# Editing a nanobody against a thioredoxin-like protein

The target is a thioredoxin-like protein from Bacillales.

Target sequence: MKPIRYMLLGFLAIIIFSGCSKSSKEFIEELKPQHSNYKLHLFYTDGSTPYNEMNEVQVFINSSPVFKDNITEMNGHDYSERLNKKLKKLGITTYPMYVLMNKDGVVYKSPYLSEMKSLIKQELKLN

Starting nanobody, numbered sequentially along the chain: EVQLVESGGGLVQAGGSLRLSCVASGITISDHAMAWYRQPPGNERDWVATIYGLFTFYADSVKGRFTVSRDNAKNTLYLQMNSLEPEDTATYYCWDEDSGIWGQGTLVTVSS

Backbone model:
Amino acid sequence: MKPIRYMLLGFLAIIIFSGCSKSSKEFIEELKPQHSNYKLHLFYTDGSTPYNEMNEVQVFINSSPVFKDNITEMNGHDYSERLNKKLKKLGITTYPMYVLMNKDGVVYKSPYLSEMKSLIKQELKLN
Amino acid sequence: EVQLVESGGGLVQAGGSLRLSCVASGITISDHAMAWYRQPPGNERDWVATIYGLFTFYADSVKGRFTVSRDNAKNTLYLQMNSLEPEDTATYYCWDEDSGIWGQGTLVTVSS
Repeated sequence: MKPIRYMLLGFLAIIIFSGCSKSSKEFIEELKPQHSNYKLHLFYTDGSTPYNEMNEVQVFINSSPVFKDNITEMNGHDYSERLNKKLKKLGITTYPMYVLMNKDGVVYKSPYLSEMKSLIKQELKLN
Repeated sequence: EVQLVESGGGLVQAGGSLRLSCVASGITISDHAMAWYRQPPGNERDWVATIYGLFTFYADSVKGRFTVSRDNAKNTLYLQMNSLEPEDTATYYCWDEDSGIWGQGTLVTVSS
């Protein structure tokens, strides 16, 4: 039985179904990739740059040309009260949070990097 | 000896664009966390953007308007500034987090 991509689009619909305001739609637009098929966001707290997590992501992306060709935009976001209010409206209340975006919006979100790696492999059809 | 030399500053009208460059020597910028800061007249130096590996980071005030990038072959850091506003007027500095070295800065003036 093939995994169905439409179930992954259900995660996108969950975010939309959270009753997003106009400001939430504007925030989602800010997070979309501009020059890449996908954009990865890392939302973190505690005022320390998460170099270990970023290095692990970079090793993962560099492990395959398919990842490197499709995920060329990545942002880190340090905590602020303003940002946290926007994230709460999207149902994001756990830090750290990894969010994968495409041109249509949120593809996946997970507080666990190991899970995000698996979801990216599934999205790009790699084993 | 680490040296960072910024260029590309100047006078631009509101709504315009500029691209700043920072040529580095004594380091390989692709191995470092590199940043842009700015100091508005009479104010403290404020963080603008950082690039580390594949990750970029932006201050809220510049998100969507500014883009940090680098050219590893030229060992040069860039800041593309679009939709400039008078509030963006500042001296812009390149900074290497690993060495703690600053450039001399380049002045950007945005007129209304």

All structures and effects of edits described here are computed predictions, not measurements.

## Tyr52 to Val and Glu97 to Lys

The binder's Tyr52, in CDR2, rests against target Tyr51, Met54 and Asn55 and hydrogen-bonds to Asn55. Its Glu97, in CDR3, hydrogen-bonds to target Tyr51. The pair of edits reads as a loss for predicted binding. The variant cannot be placed reliably, so its contacts are unknown, and the starting design remains the baseline.

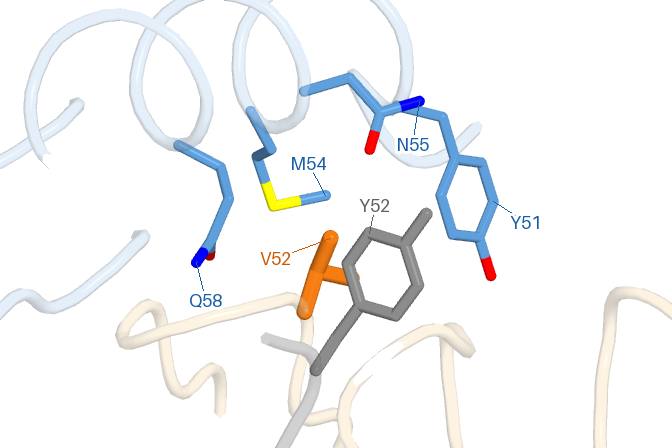
Tyr52 to Val, with the old side chain gray, the new one orange, and target Tyr51, Met54, Asn55 and Gln58 blue. In every panel, a dashed line is a polar contact in that particular model; the discussion ignores those that don't recur across predictions.

## Tyr52 to Glu and Phe55 to Leu

Near Tyr52 in CDR2, the binder's Phe55 lies between a target helix (Met54, Val57, Gln58) and strand (Met74, Asn75). Here the call is that predicted binding is sharply down. No dependable pose emerges. Leucine may underfill this space, but its effect cannot be separated from the glutamate's.

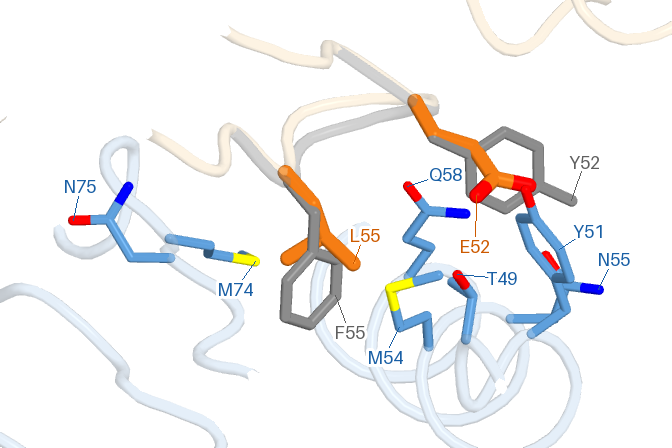
Phe55 to Leu and Tyr52 to Glu, overlaid on the baseline pose near target Tyr51, Met54 and Met74.

## Tyr52 to Asn, Leu54 to Phe, Phe55 to Ser and Thr56 to Tyr

Besides the rings at 52 and 55, this variant replaces binder Leu54, which touches target Gln58, Ile61 and Met74, and binder Thr56, whose backbone pairs with target Met74 and Gly76. Versus the baseline, it is predicted to be far weaker. Its placement is uncertain, and no single edit can be blamed.

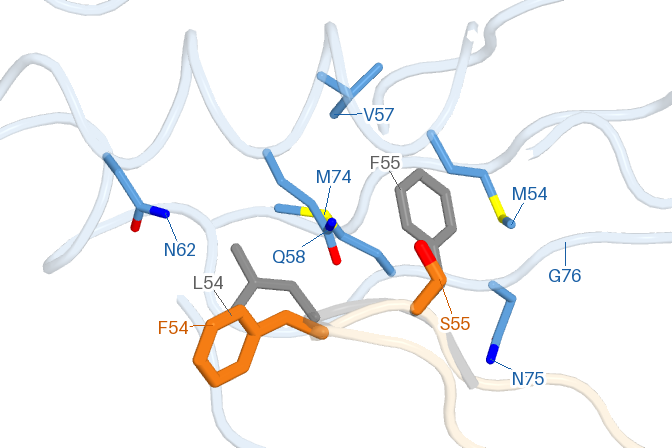
Leu54 to Phe and Phe55 to Ser, overlaid on the baseline pose near target Val57, Gln58 and Met74.

## Glu97 to Thr

The binder glutamate that hydrogen-bonds to target Tyr51 now changes alone. Incorporating threonine is expected to reduce affinity. There is no trustworthy pose, but the shorter side chain plausibly cannot reach the tyrosine hydroxyl.

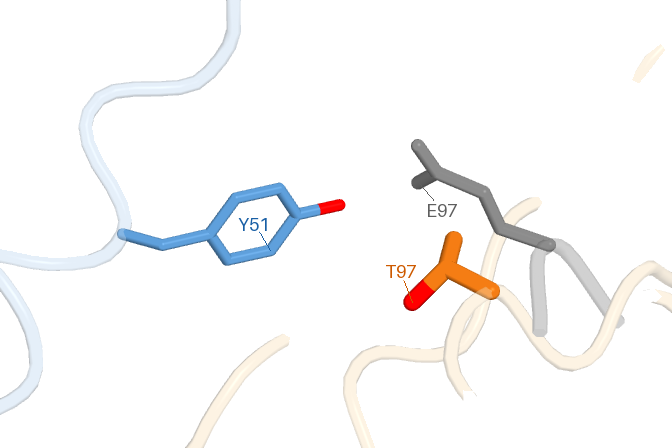
Glu97 to Thr beside target Tyr51.

## Ala33 to Thr, Phe55 to Ile, Phe57 to Ile and Tyr58 to Leu

Binder Phe57 contacts target Tyr44, Met54 and Gly76, next to the site that binder Phe55 fills. Ala33, in CDR1, and Tyr58 only graze target Tyr51 and Asn75, respectively. Against the baseline, this variant likely loses heavily on predicted binding. It has no settled pose, though removing both phenylalanines may cost too much packing.

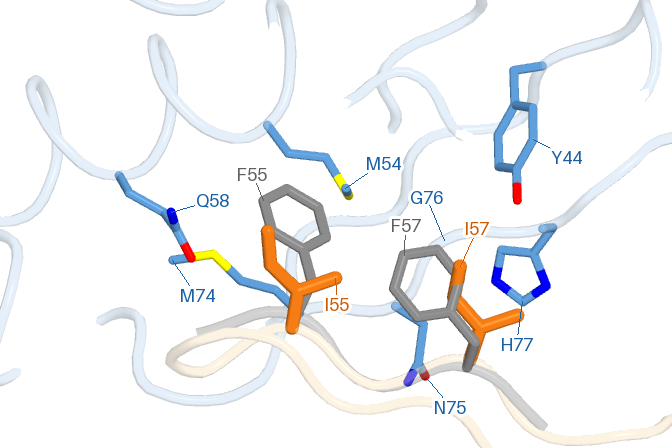
Phe55 to Ile and Phe57 to Ile, overlaid on the baseline pose near target Tyr44, Met54 and Met74.

## Thr50 to Arg

Thr50, in the binder's CDR2, makes no lasting contact with the target. The model says that arginine strengthens the interface. Arg50 hydrogen-bonds to Thr49 in a target loop, probably because its long side chain spans a gap that threonine cannot. This variant becomes the baseline.

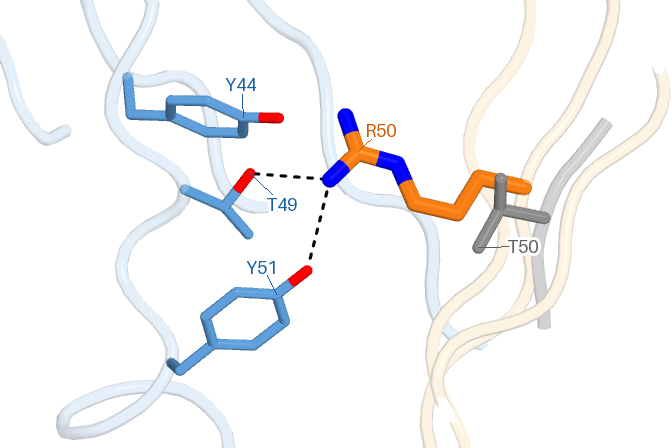
Thr50 to Arg beside target Tyr44, Thr49 and Tyr51.

## Phe57 to Leu and Tyr58 to Arg

Binder Phe57 now touches target Thr49 as well as Tyr44, Met54 and Gly76, while binder Tyr58 brushes target Asn75. These edits amount to a large loss for predicted binding. Without a reliable pose, lost ring packing cannot be distinguished from a poorly tolerated charge.

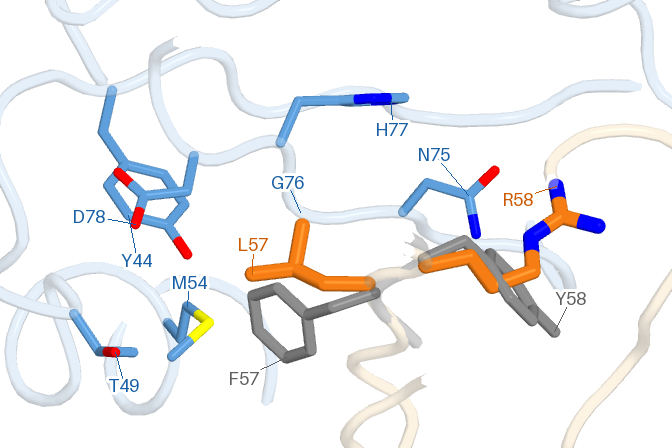
Phe57 to Leu and Tyr58 to Arg, overlaid on the baseline pose near target Tyr44, Met54 and Asn75.

## Tyr52 to Phe, Gly53 to Arg, Phe55 to Tyr and Phe57 to Met

The binder rings being replaced all touch target Met54, and binder Gly53 skims target Gln58. The computed verdict is that binding is steeply down. The complex is too uncertain to show why, although replacing glycine can strain a tight turn.

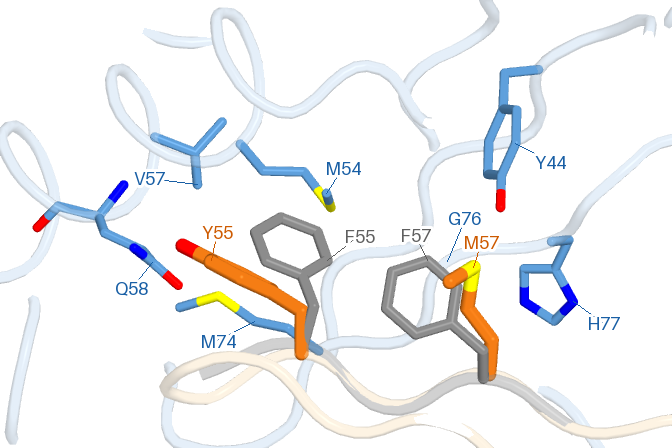
Phe55 to Tyr and Phe57 to Met, overlaid on the baseline pose near target Tyr44, Met54 and Met74.

## Arg50 to Tyr and Leu54 to Tyr

Binder Arg50 bonds to target Thr49, and binder Leu54 lies against target Gln58, Ile61 and Met74. Compared with the baseline, modelled binding is weaker. Tyr50 hydrogen-bonds to target Tyr51 instead, while Tyr54 trades target Ile61 for contact and a hydrogen bond with Asn62. The new bonds apparently do not repay what is lost.

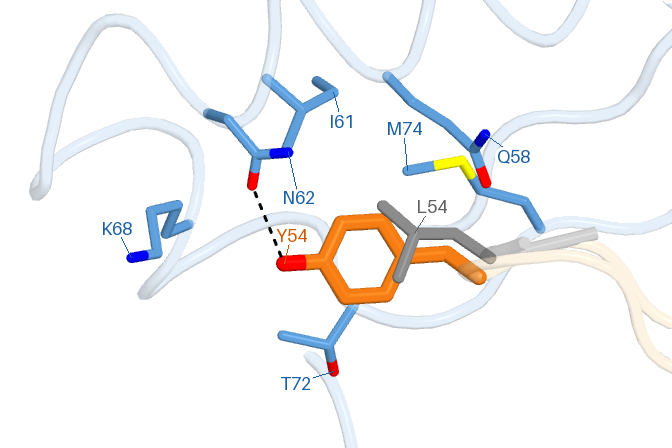
Leu54 to Tyr beside target Gln58, Ile61, Asn62 and Met74.

## Tyr52 to Lys

This edit removes the binder ring that meets target Tyr51, Met54 and Asn55. Incorporating lysine is predicted to reduce affinity. Lys52 touches only target Tyr51, the bond to Asn55 disappears, and binder Arg50 and Glu97 lose their hydrogen bonds to the target. The cost may come from this wider disturbance.

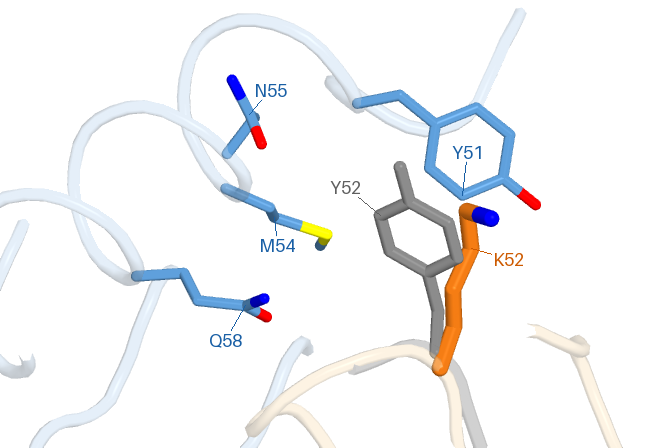
Tyr52 to Lys beside target Tyr51, Met54, Asn55 and Gln58.

## Phe55 to Trp and Thr56 to Val

Binder Phe55 sits among target Met54, Val57, Met74 and Asn75. Binder Thr56 pairs with the target strand and makes further hydrogen bonds to its Met74 and Asn75. Against the baseline, the variant likely wins on predicted binding.

Trp55 keeps the old ring's partners, adds target Leu40, Leu42, Gln58 and Gly76, and hydrogen-bonds to the Met54 backbone. Val56 keeps the backbone pairing and rests against target Asn75, giving up the other bonds. Binder Tyr52 and Leu54 lose some packing. The larger indole probably fills the hydrophobic pocket better, though neither edit is tested alone. Both enter the baseline.

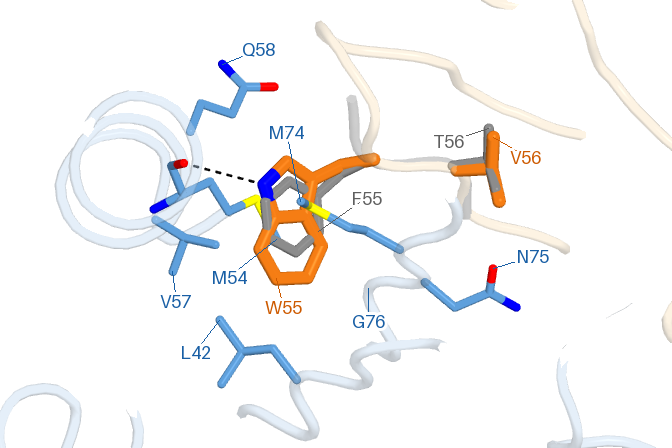
Phe55 to Trp and Thr56 to Val among target Leu42, Met54, Val57, Met74 and Asn75.

## Tyr52 to Arg

Binder Tyr52 now contacts target Tyr51 and Asn55. The model says that arginine leaves the interface about as strong, and the baseline stands. Arg52 retains the Tyr51 contact and the Asn55 hydrogen bond. Binder Glu97 loses its bond to target Tyr51, but binder Arg50 settles against that ring, perhaps compensating.

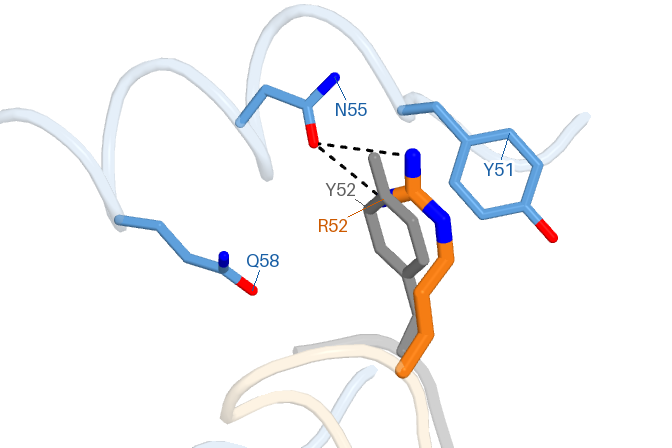
Tyr52 to Arg beside target Tyr51, Asn55 and Gln58.

## Phe57 to Gln and Gly100 to Lys

Binder Phe57 touches target Tyr44, Thr49, Met54 and Gly76, whereas Gly100, in CDR3, has no regular partner. The pair is a non-event for predicted binding and is not adopted here. Gln57 hydrogen-bonds to target Tyr44 and Thr49 while still touching Met54 and Gly76, so polar bonds seem able to replace ring packing. Lys100 does not engage the target.

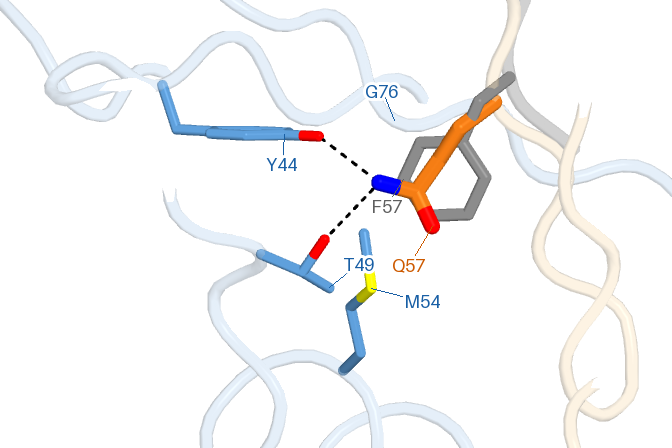
Phe57 to Gln beside target Tyr44, Thr49, Met54 and Gly76.

## Arg50 to Phe

The binder arginine that bonds to target Thr49 is replaced on its own. The call is that predicted binding is down. Phe50 leans on target Tyr51, while binder Val56 and Phe57 lose contact with target Asn75 and Thr49, respectively. As the tyrosine variant also suggests, a ring seems to suit this position less than a long, flexible polar side chain.

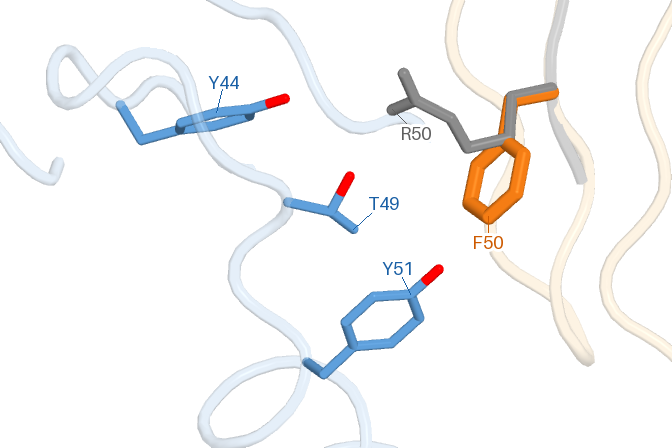
Arg50 to Phe beside target Tyr44, Thr49 and Tyr51.

## Ser30 to Glu and Phe57 to Gln

Binder Ser30, in CDR1, has no stable target contact, and Phe57 occupies its site by target Tyr44 and Thr49. Versus the baseline, predicted binding is equivalent, so the baseline holds. Glu30 finds no partner, and Gln57 again bonds to both target residues. This supports reading glutamine as an even exchange for phenylalanine.

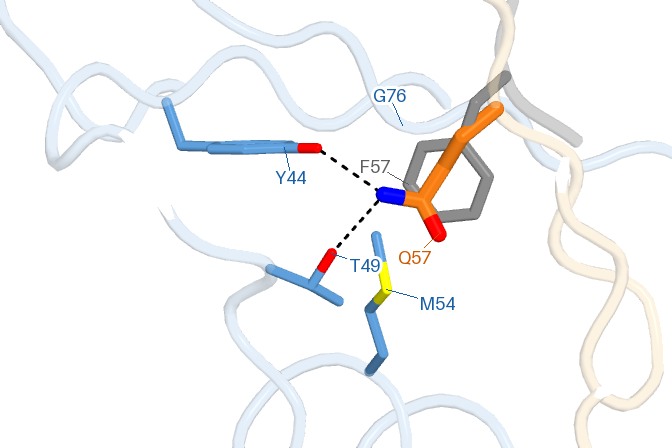
Phe57 to Gln among target Tyr44, Thr49, Met54 and Gly76.

## Ala33 to Gly and Tyr52 to Gln

Binder Ala33 lightly touches target Tyr51, while binder Tyr52 lies against that ring and bonds to target Asn55. Incorporating both edits is expected to reduce affinity greatly. Gly33 loses contact, Gln52 only grazes target Tyr51, and binder Glu97 no longer bonds to it. Binder Trp55 also loses target Leu40 and Gln58. The interface appears to loosen broadly, and either edit could be responsible.

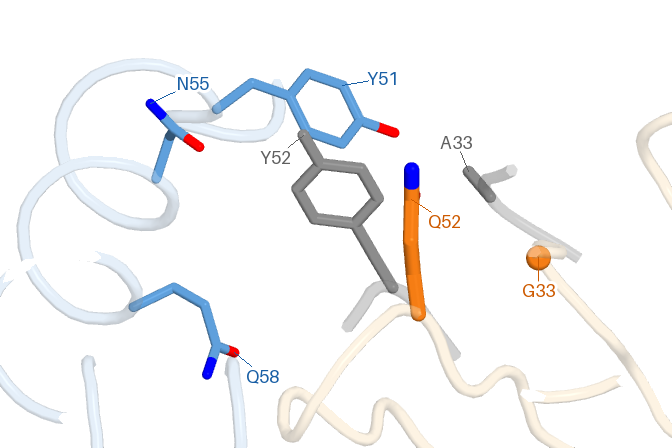
Tyr52 to Gln and Ala33 to Gly beside target Tyr51, Asn55 and Gln58.

## Tyr52 to Leu, Phe57 to His, Tyr58 to Phe and Glu97 to Arg

Binder Tyr52 and Glu97 bond to target Asn55 and Tyr51, respectively. Binder Phe57 lies against target Tyr44, and Tyr58 brushes target Asn75. Against the baseline, the variant likely loses on predicted binding. His57 bonds to target Tyr44, and Phe58 has no steady partner. Leu52 touches target Met54 and Asn55, and Arg97 touches target Tyr51, both without hydrogen bonds. Losing Glu97 may contribute, given the threonine result.

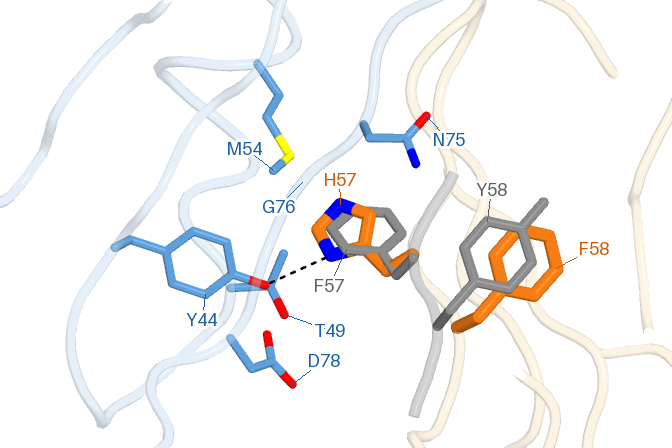
Phe57 to His and Tyr58 to Phe beside target Tyr44, Asn75 and Gly76.

## Ile29 to Leu, Tyr52 to Asn, Phe57 to Gln and Gly100 to Lys

Binder Ile29 and Gly100 make no lasting target contact. Tyr52 meets target Tyr51 and Asn55, and Phe57 covers the patch around target Tyr44. The model says that these edits strengthen the interface, and all are carried forward.

Gln57 bonds to target Tyr44 and Thr49, Asn52 just reaches target Gln58, and Leu29 and Lys100 remain unengaged. Binder Arg50 gains contact with target Tyr51, and binder Leu54 with target Gln58 and Thr72, while Trp55 loses target Gln58. These neighboring shifts also occur with only the edits at 57 and 100, which tie. That points to Leu29, Asn52 or both in this setting, but the contacts do not explain the gain.

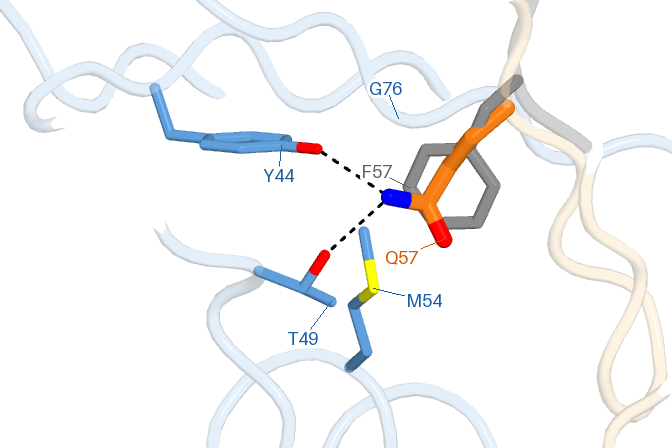
Phe57 to Gln with target Tyr44, Thr49, Met54 and Gly76.

## The resulting design

The best design carries Ile29 to Leu, Thr50 to Arg, Tyr52 to Asn, Phe55 to Trp, Thr56 to Val, Phe57 to Gln and Gly100 to Lys. It is predicted to bind far better than the start, with moderate confidence in the modelled interface.

Final sequence: EVQLVESGGGLVQAGGSLRLSCVASGITLSDHAMAWYRQPPGNERDWVARINGLWVQYADSVKGRFTVSRDNAKNTLYLQMNSLEPEDTATYYCWDEDSKIWGQGTLVTVSS

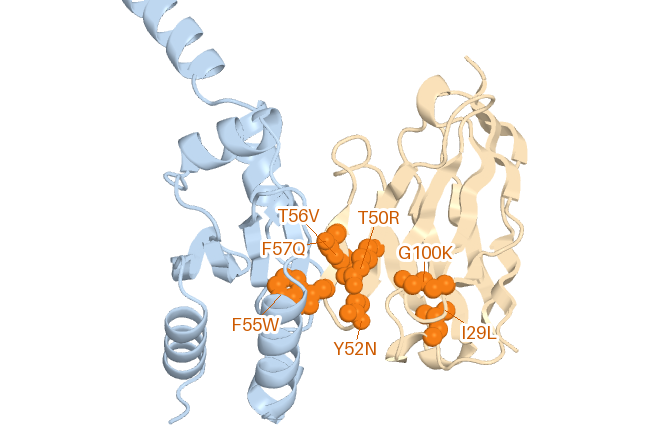
The final complex, with the target pale blue, the binder pale orange and side chains that differ from the start as orange spheres.

## What this target wants from a binder

The predictions favor an interface carried by CDR2. At its center, tryptophan at binder position 55 fills the hydrophobic pocket between the target's helix and strands, accompanied by valine at 56, whose backbone pairs with target Met74 and Gly76. Binder Leu54 packs alongside. Position 57 accepts either phenylalanine or a glutamine that bonds to target Tyr44 and Thr49.

Around this core, the predictions favor arginine at binder position 50, near target Thr49 and Tyr51, and glutamate at 97 to bond with Tyr51. The framework's Asp60 forms a salt bridge with target Arg82, and its Lys63 bonds to target His77, though neither is varied.

They disfavor aromatic rings at 50, threonine at 97 and lysine at 52. Position 52 otherwise seems to depend on context, since arginine ties with tyrosine and asparagine appears in both a much weaker predicted binder and the best one. Smaller side chains at 55 and nonaromatic hydrophobic ones at 57 also look worth avoiding, although they are only tried alongside other edits.